# Notebook: mutants of a minibinder against a flavodoxin family protein

The target is a flavodoxin family protein from Pseudomonadota; the sequence used may be one domain of it.

Target sequence: MKENESFLFLLGSARRNGNTEQLARIAAAALPETAMQDWLHLHDYPLPPFVDQRHEPGSVYEAPTGHEARLLERTLAASHLVFAMPLYWYSLPADAKRYLDYWSAWLRVPGVEFKRRMAGKSMSVVTTVSDGDRRAAAPLIDSLRLTADYMSMQFHGAVIAGGNRPGEALAERTAVDELSALLSTRVEA

Starting minibinder, the first template: MSKKEERRRKAEEMLEKILKAYESGKLKFEDFIKSAFAVLSEYGDDADDVVMKYLRKALKKYKKR

Predicted starting complex, target first:
């Protein structure tokens, strides 16, 4: 792991310390101590419903404030984004989807240069499924892969773990090892 | 000492005890993990960096076996 590696762990669960968060934290414990880790619970940063201004005559995208500004700043500061997302109805939790909706505004805020500043960052995904049906996670994973591709990010992959109870994901050593390997993947210059 | 600093200190004391129990063989790795996340649940973001510090220590021992 080279210097200046910084990880933003985007936690999408509606509750603290769920299985995706626990799995991500265990895998992150294997990262070098020099890697900065930023742990962000999206539920703690509520955003208003997204308003799409793209086609409104005379619209101006103003600089973000409050929770939105903090989310933007922490997103731009990281070299690696890790989406730790429970599977809610085969998709991203609502708070995570709203966070991504705001990327549309950030692309258009003067001076942010969001697409340029996101380019080259990594994206990794960890999610869980009930009863081992890994296909259930495909819509969530595919939506994030397409997002990474559009933003010129490096999609490093996704880990799918089982278990709905606290601690069950921790018994899945393969999932921990897979996520640790993803987190250790270098971004390309 | 602020309330945040006091809560962080209490979390570290609990984690140190739990880690010693794990390192001595009195606690299995899975039970250490459950206990560490219980500390994170109780103390929240005030204990975030401390919980990660102790997870790292326990993981090193777990991988050595």
């Amino acid at each position: 792991m080279k210097e200046n590696e910084s990880f933003l762990f985007l936690l999408g669960s509606a509750r603290r310390n769920g299985n995706t968060e626990q799995l991500a934290r265990i895998a992150a414990a294997a990262l070098p101590e020099t890697a900065m880790q930023d742990w962000l619970h999206l539920h703690d940063y509520p955003l208003p419903p997204f308003v799409d201004q793209r086609h409104e005559p005379g619209s101006v995208y103003e600089a973000p404030t409050g929770h939105e500004a903090r989310l933007l700043e922490r997103t731009l500061a990281a070299s690696h984004l890790v989406f730790a997302m429970p599977l809610y109805w085969y998709s991203l939790p609502a708070d995570a989807k709203r966070y991504l909706d705001y990327w549309s505004a950030w692309l258009r805020v003067p001076g942010v240069e969001f697409k340029r500043r996101m380019a080259g960052k990594s994206m990794s995904v960890v999610t869980t499924v009930s009863d081992g049906d890994r296909r259930a996670a495909a819509p969530l994973i595919d939506s994030l892969r397409l997002t990474a591709d559009y933003m010129s990010m490096q999609f490093h992959g996704a880990v799918i773990a089982g278990g709905n109870r606290p601690g069950e994901a921790l018994a899945e050593r393969t999932a921990v090892d897979e996520l640790s390997a993803l987190l250790s993947t270098r971004v390309e210059a | 000492m602020s309330k945040k600093e006091e809560r962080r200190r209490k979390a570290e004391e609990m984690l140190e005890k739990i880690l010693k129990a794990y390192e001595s063989g009195k606690l299995k790795f899975e039970d250490f993990i459950k206990s560490a996340f219980a500390v994170l649940s109780e103390y929240g973001d005030d204990a975030d960096d401390v919980v990660m510090k102790y997870l790292r220590k326990a993981l090193k021992k777990y991988k050595k076996r």

Every structure and every binding outcome below comes from computation, not from a laboratory measurement.

## Leu40Pro/Asp48Ser/Tyr62Glu

Leu40, in the binder's helix 2, rests against the target's Asn17 and Arg25. Asp48 and Tyr62 are both in helix 3: the first forms a salt bridge with the target's Arg25, the second hydrogen-bonds to Arg173 and lies against it.

Predicted binding is weaker, and the template stays. Pro40 keeps only Asn17, and Ser48 merely grazes Asn17 and Arg25. Glu62 does gain a salt bridge with Arg173, but that evidently does not make up for the rest. A likely reason is that uncharged Ser48 cannot pair with Arg25, though the three mutations are not separated.

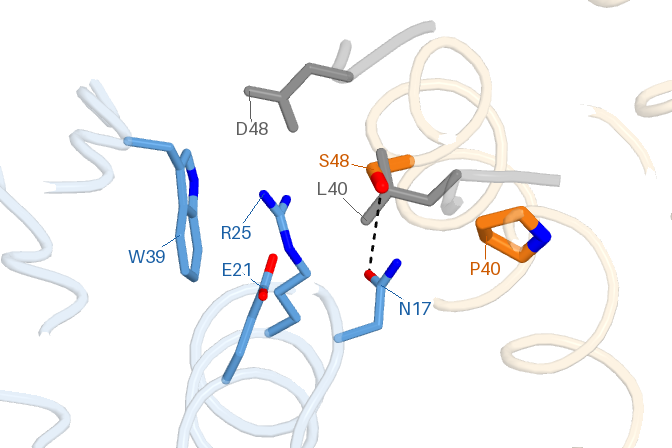
Close-up of Leu40Pro and Asp48Ser, with the old side chains in gray, the new ones in orange and the target's Asn17, Glu21, Arg25 and Trp39 in blue. The close-ups each come from a single predicted structure, whose polar contacts are dashed; the text follows the consensus of the predictions, so the two can differ.

## Phe37Trp/Leu40Ile/Leu55Asp

Phe37, in helix 2, covers the target's Gln22, Arg25 and Ile26. Leu40 touches Asn17 and Arg25, and Leu55, in helix 3, also leans on Arg25.

This mutant is predicted to bind far worse, so the template is unchanged. The model finds no trustworthy placement for it, which leaves no new contacts to read. Trp37 is bulkier than Phe37 and may not fit the same space, but any of the three mutations could be responsible.

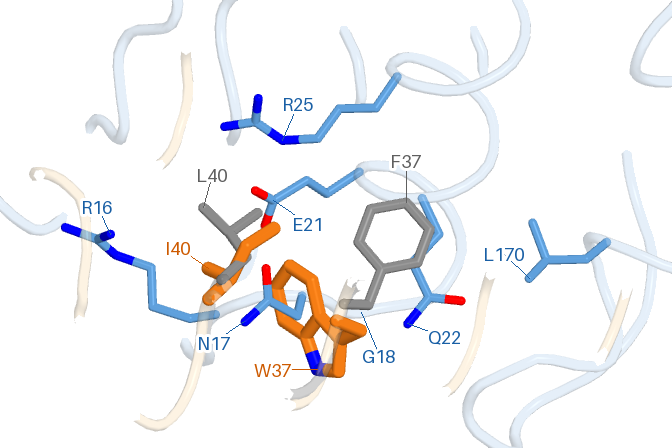
Close-up of Phe37Trp and Leu40Ile, laid onto the template's pose, near the target's Asn17, Gln22, Arg25 and Leu170.

## Glu30Ile

Glu30 sits in helix 2 and has no steady contact with the target.

Here predicted affinity is higher, and Glu30Ile is carried into the new template. Ile30 now rests against the target's Gly167 and Leu170, while the binder's Lys63 gains contact with Ser180. As this is a single mutation, the gain belongs to it. Probably a greasy side chain suits Leu170 better than a charged one.

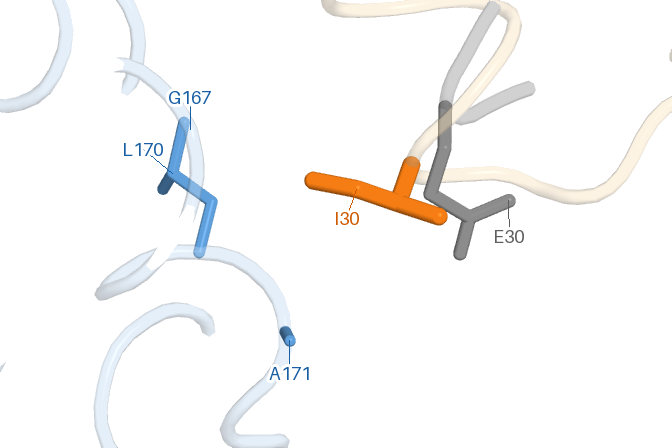
Close-up of Glu30Ile near the target's Gly167, Leu170 and Ala171.

## Asp48Pro/Arg56Ile/Tyr62Asp

All three residues are in helix 3. Asp48 pairs with the target's Arg25. Arg56 lies against Glu33, and its side chain hydrogen-bonds to the backbone of Leu31. Tyr62 covers Arg173 and Val176.

Together the mutations are predicted to diminish binding severely; the template remains. No reliable pose emerges. Pro48 and Ile56 both lack the charges that met Arg25 and Glu33, a plausible part of the loss, but the shares cannot be divided.

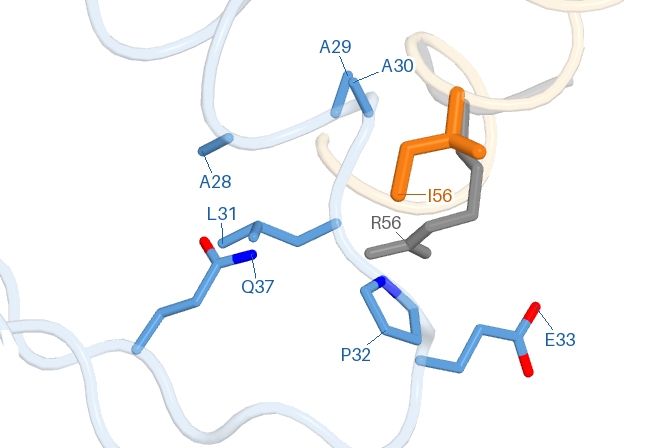
Close-up of Arg56Ile, laid onto the template's pose, near the target's Ala29, Leu31, Glu33 and Gln37.

## Tyr62Lys

Tyr62 is changed alone this time. In the template it lies against the target's Arg173 and Val176.

Predicted affinity is much lower, and the template does not change. Lys62 brings a positive charge close to Arg173, also positive, and repulsion between them is the likely reason. The binder's Phe29 loses Val176 and Lys63 loses Ser180. New contacts elsewhere, Leu55 with Arg25 and a salt bridge from Lys60 to Glu33, do not rescue the mutant.

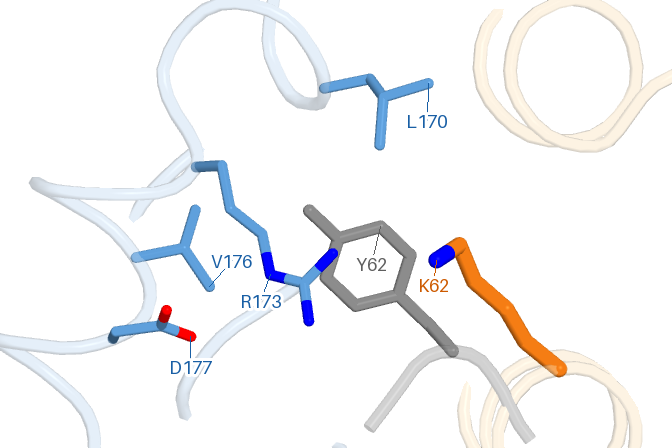
Close-up of Tyr62Lys near the target's Leu170, Arg173, Val176 and Asp177.

## Leu40Gln/Arg56Asp

Leu40 now rests against the target's Arg25 only. Arg56 still lies on Glu33 and hydrogen-bonds to the backbone of Leu31.

The mutant is predicted to bind far worse and is set aside. It has no dependable pose, so its contacts are unknown. Asp56 would put a negative charge where Arg56 met the negative Glu33, which probably hurts; how much Gln40 adds cannot be told.

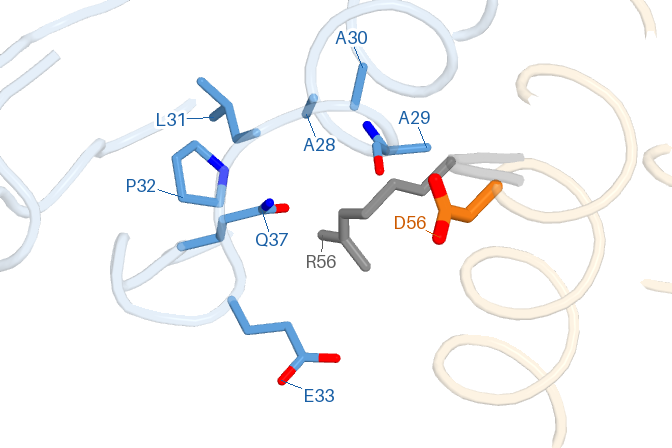
Close-up of Arg56Asp near the target's Ala29, Leu31, Glu33 and Gln37.

## Phe37Tyr/Leu40Phe

These two helix 2 neighbors both meet the target's Arg25, and Phe37 also covers Gln22.

Much weaker binding is predicted, and the template stays as it was. Again the model offers no clear placement. One possibility is that the hydroxyl of Tyr37 is poorly accommodated where Phe37 was wholly nonpolar, but Phe40 arrives in the same mutant, so this is only a guess.

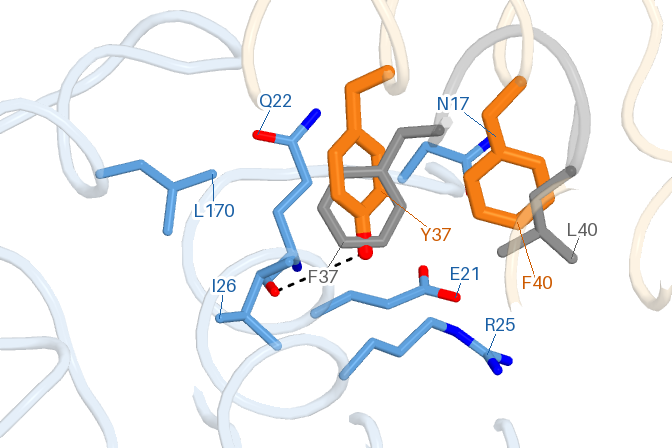
Close-up of Phe37Tyr and Leu40Phe near the target's Asn17, Gln22, Arg25 and Ile26.

## Ile30Tyr/Phe37Trp

Ile30 lies against the target's Gly167 and Leu170, and Phe37 against Gln22 and Arg25.

The pair is predicted to diminish binding by a large margin, so neither mutation is kept. No convincing pose is found. Both new side chains are larger than the old ones, and crowding is a reasonable suspicion, without showing which one matters more.

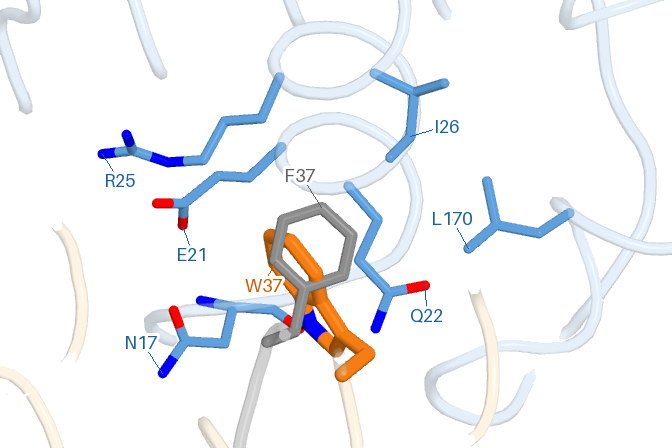
Close-up of Phe37Trp near the target's Asn17, Gln22, Arg25 and Ile26.

## Asp48Glu/Asp49Pro/Lys60Arg

In helix 3, Asp48 holds its salt bridge with the target's Arg25. Its neighbor Asp49 and the more distant Lys60 have no steady contact.

Predicted binding is stronger, and all three mutations enter the new template. Glu48 keeps the salt bridge and also lies along Arg25; Arg60 forms a salt bridge with Glu33; Pro49 touches nothing. Ile30 trades Gly167 for Ala171, and Ile33 reaches Leu170, while Leu40 loses Arg25 and Met52 loses Ala29. The extra charge pairing at Glu33 probably helps, though no single mutation can claim the gain.

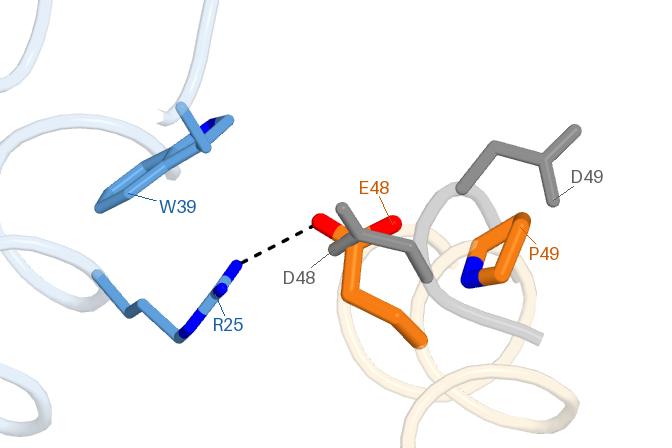
Close-up of Asp48Glu and Asp49Pro near the target's Arg25 and Trp39.

## Lys34Val

Lys34, in helix 2, only brushes the target's Gly167.

The single mutation is predicted to make binding far worse, and the template holds. Val34 has no steady contact, and nearby Phe37 no longer rests against Asn17. Those small changes do not explain so large a drop, and the cause stays open.

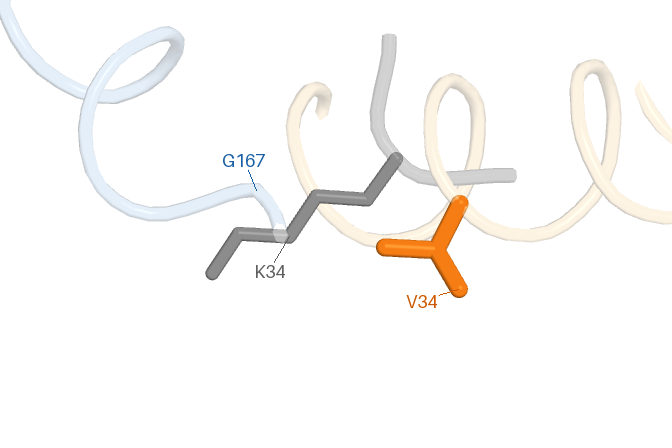
Close-up of Lys34Val near the target's Gly167.

## Glu48Gln/Arg56Lys

Glu48 lies along the target's Arg25 and pairs with its charge. Arg56 touches Ala29 and Glu33, with a salt bridge to the latter.

This mutant is predicted to bind worse, and the template is retained. Gln48 still lies on Arg25 but, being neutral, has no salt bridge. Lys56 stays on Ala29 and hydrogen-bonds to the backbone of Leu31, yet its pairing with Glu33 is gone. Losing two charge pairs is the likely reason, even though Met52 regains Ala29.

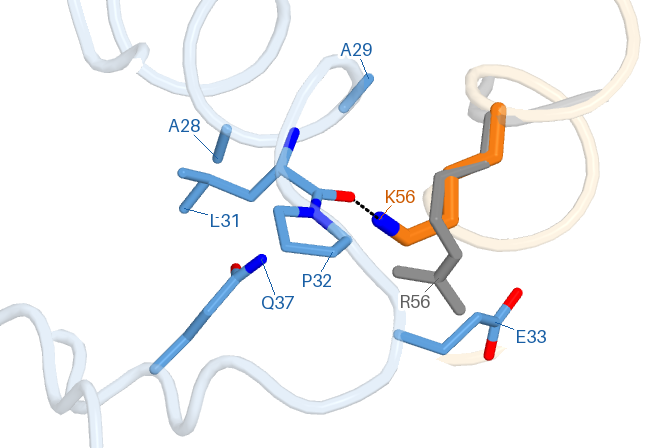
Close-up of Arg56Lys near the target's Ala29, Leu31, Glu33 and Gln37.

## Leu40Phe/Ser41Asp

Both residues of this helix 2 pair meet the target's Asn17: Leu40 rests against it and Ser41 hydrogen-bonds to it.

The two mutations are predicted to boost binding, and both go into the new template. Phe40 now lies against Arg25, whereas Asp41 hardly meets Asn17. Glu48 keeps its salt bridge with Arg25 but no longer lies along it. The broad aromatic ring of Phe40 may suit the long Arg25 side chain, but the pair was not split.

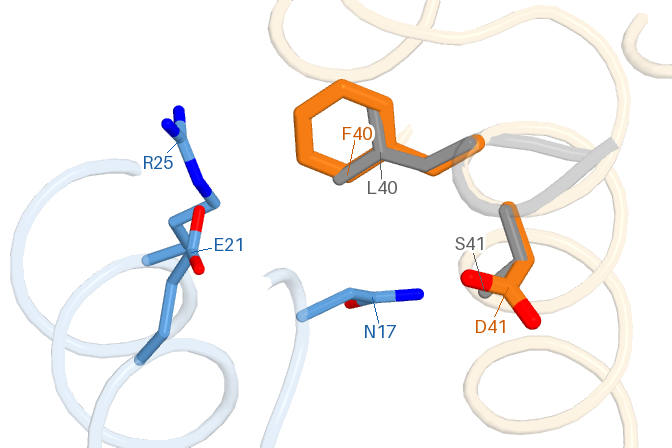
Close-up of Leu40Phe and Ser41Asp near the target's Asn17, Glu21 and Arg25.

## Asp45Asn/Leu59Gln

Asp45, in helix 3, forms a salt bridge with the target's Arg16. Leu59, further along, is set against Ala29 and Ala30.

Predicted affinity is far lower, and the template is kept. Neutral Asn45 only skims Arg16. Gln59 stays on Ala29 and hydrogen-bonds to the backbone of Ile26, but loses Ala30. Phe29 also loses Val176, Met52 loses Ala28, and the backbone hydrogen bond from Phe37 to Asn17 disappears. The lost charge pair and a polar group among alanines both look unfavorable, in unknown proportion.

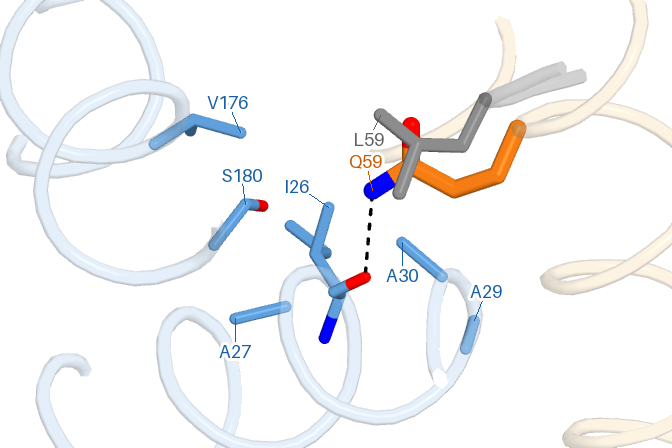
Close-up of Leu59Gln near the target's Ile26, Ala29, Ala30 and Val176.

## Arg9Met

Arg9 is in helix 1, without steady contact with the target.

Predicted binding is essentially unchanged, and the template stays. Met9 touches nothing either; the one difference is that the binder's Arg65 now rests against the target's Arg173. A position away from the interface would be expected to matter little.

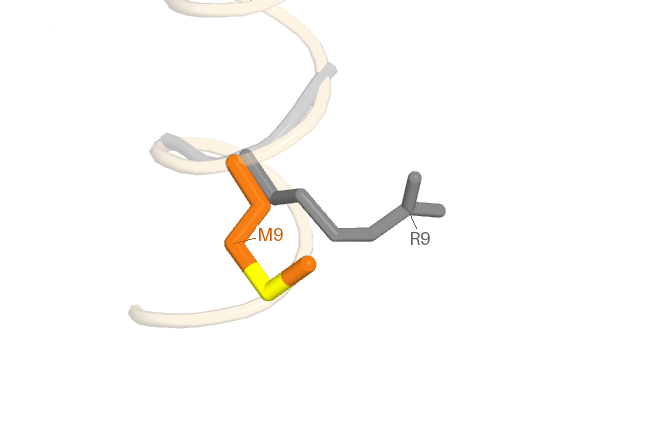
Close-up of Arg9Met, with no target residue close enough to be drawn.

## Phe29Lys/Leu59Met/Tyr62Phe

Phe29, in helix 2, covers the target's Val176. Leu59 sits on Ala29 and Ala30, and Tyr62 hydrogen-bonds to Arg173 while covering both it and Val176.

The mutant is predicted to bind much worse, and the template is untouched. Lys29 and Phe62 have no steady contact; Met59 shifts to Ile26 and Ala29. Phe62 keeps the ring but lacks the hydroxyl, so it cannot replace the side chain's hydrogen bond. That may contribute, as may the charge placed at position 29.

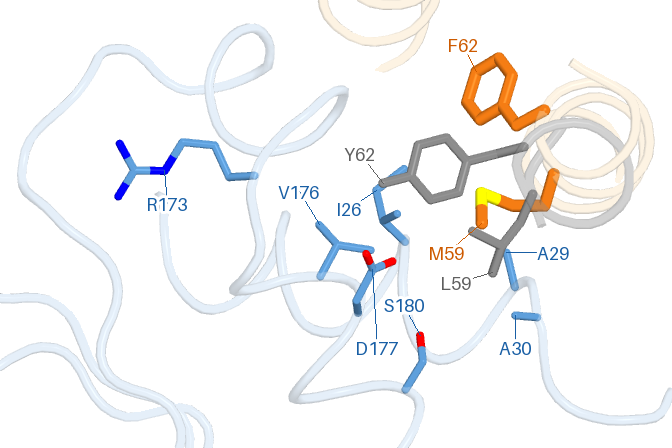
Close-up of Leu59Met and Tyr62Phe near the target's Ile26, Ala29, Arg173 and Val176.

## Ile30Phe/Phe37Ile/Lys63Arg

Ile30 lies against the target's Leu170 and Ala171. Phe37 covers Asn17, Gln22, Arg25 and Ile26, and its backbone hydrogen-bonds to Asn17. Lys63, in helix 3, skirts Ala30 and Ser180.

A large loss of binding is predicted, so the template carries on. No firm pose is available. Ile37 has no aromatic ring and is smaller than Phe37, so it would probably cover less of this patch, but the other two mutations may share the blame.

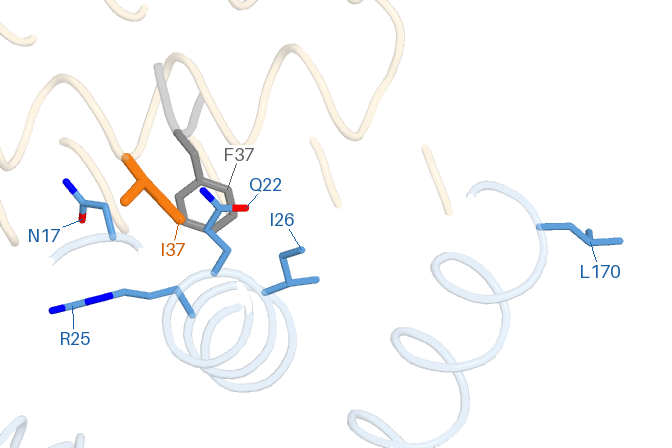
Close-up of Phe37Ile near the target's Asn17, Gln22, Arg25 and Ile26.

## Glu6Arg/Ser35Gly

Glu6, in helix 1, and Ser35, in helix 2, both lack steady contact with the target.

The mutant is predicted to bind about as well as the template, which is left as it is. Arg6 and Gly35 make no steady contact either, in keeping with two positions outside the interface.

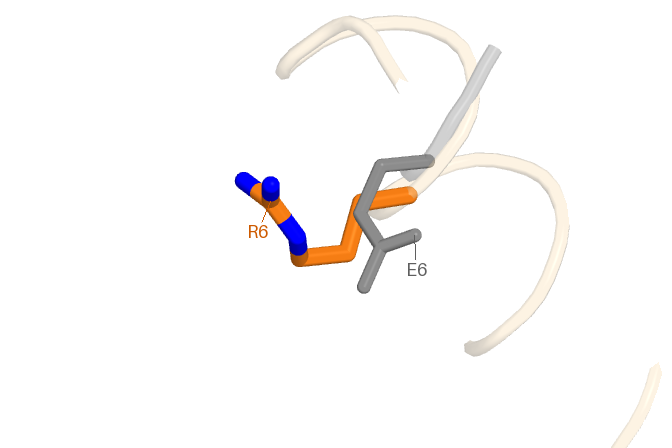
Close-up of Glu6Arg, with no target residue close enough to be drawn.

## The final design

The last template, which came in with Leu40Phe/Ser41Asp, is the best design overall. It also carries Glu30Ile, Asp48Glu, Asp49Pro and Lys60Arg, and is predicted to bind far better than the starting minibinder.

Final sequence: MSKKEERRRKAEEMLEKILKAYESGKLKFIDFIKSAFAVFDEYGDDAEPVVMKYLRKALRKYKKR

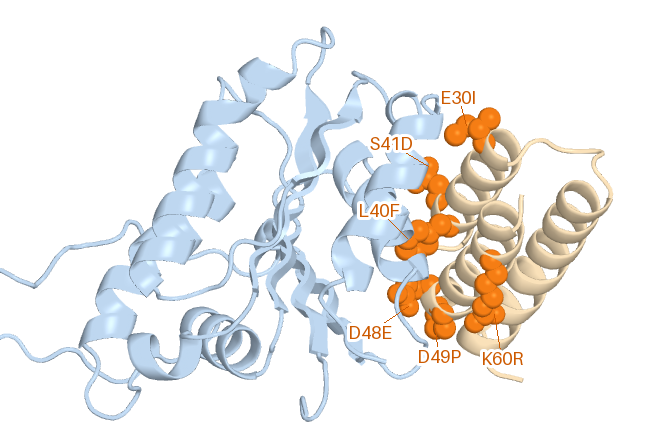
The whole final complex, with the target in pale blue, the binder in pale orange and the side chains that differ from the start as orange spheres.

## What this target wants from a binder

The predictions favor a nonpolar stripe along helix 2. Ile30 faces the target's Leu170 and Ala171, Ile33 faces Ile26 and Leu170, and Phe37 covers Asn17, Gln22, Arg25 and Ile26. Replacing Glu30 with Ile helps on its own. Tyr or Phe at position 30, and Trp, Tyr or Ile at position 37, appear only in mutants predicted to be far worse, always with other mutations, so the case for keeping Ile30 and Phe37 is strong but not isolated. At position 40, Phe does well beside Asp41 and poorly beside Tyr37, so its value may depend on its neighbors.

Helix 3 needs matched charges. An acid at position 48 suits the target's Arg25, and Glu is in the best design; Ser, Pro and Gln there all come with weaker predicted binding. Asp45 pairs with Arg16. Arg56 and Arg60 face Glu33, and Ile, Asp and Lys at position 56 all fall in losing mutants. Leu59 suits the small, nonpolar Ala29 and Ala30.

Tyr62 offers both a ring and a hydroxyl to Arg173 and Val176. Lys there is clearly unfavorable by itself, and Glu, Asp and Phe fare badly in company. A salt bridge to Arg173 is therefore not an evident substitute for Tyr.

What to avoid, then, is a positive charge beside Arg173, the loss of acids facing Arg16 and Arg25, and the loss of arginines facing Glu33. Lys34 is also best left alone, although its contacts do not say why. Positions 6, 9 and 35, away from the target, appear free to vary, at least for the changes tried here.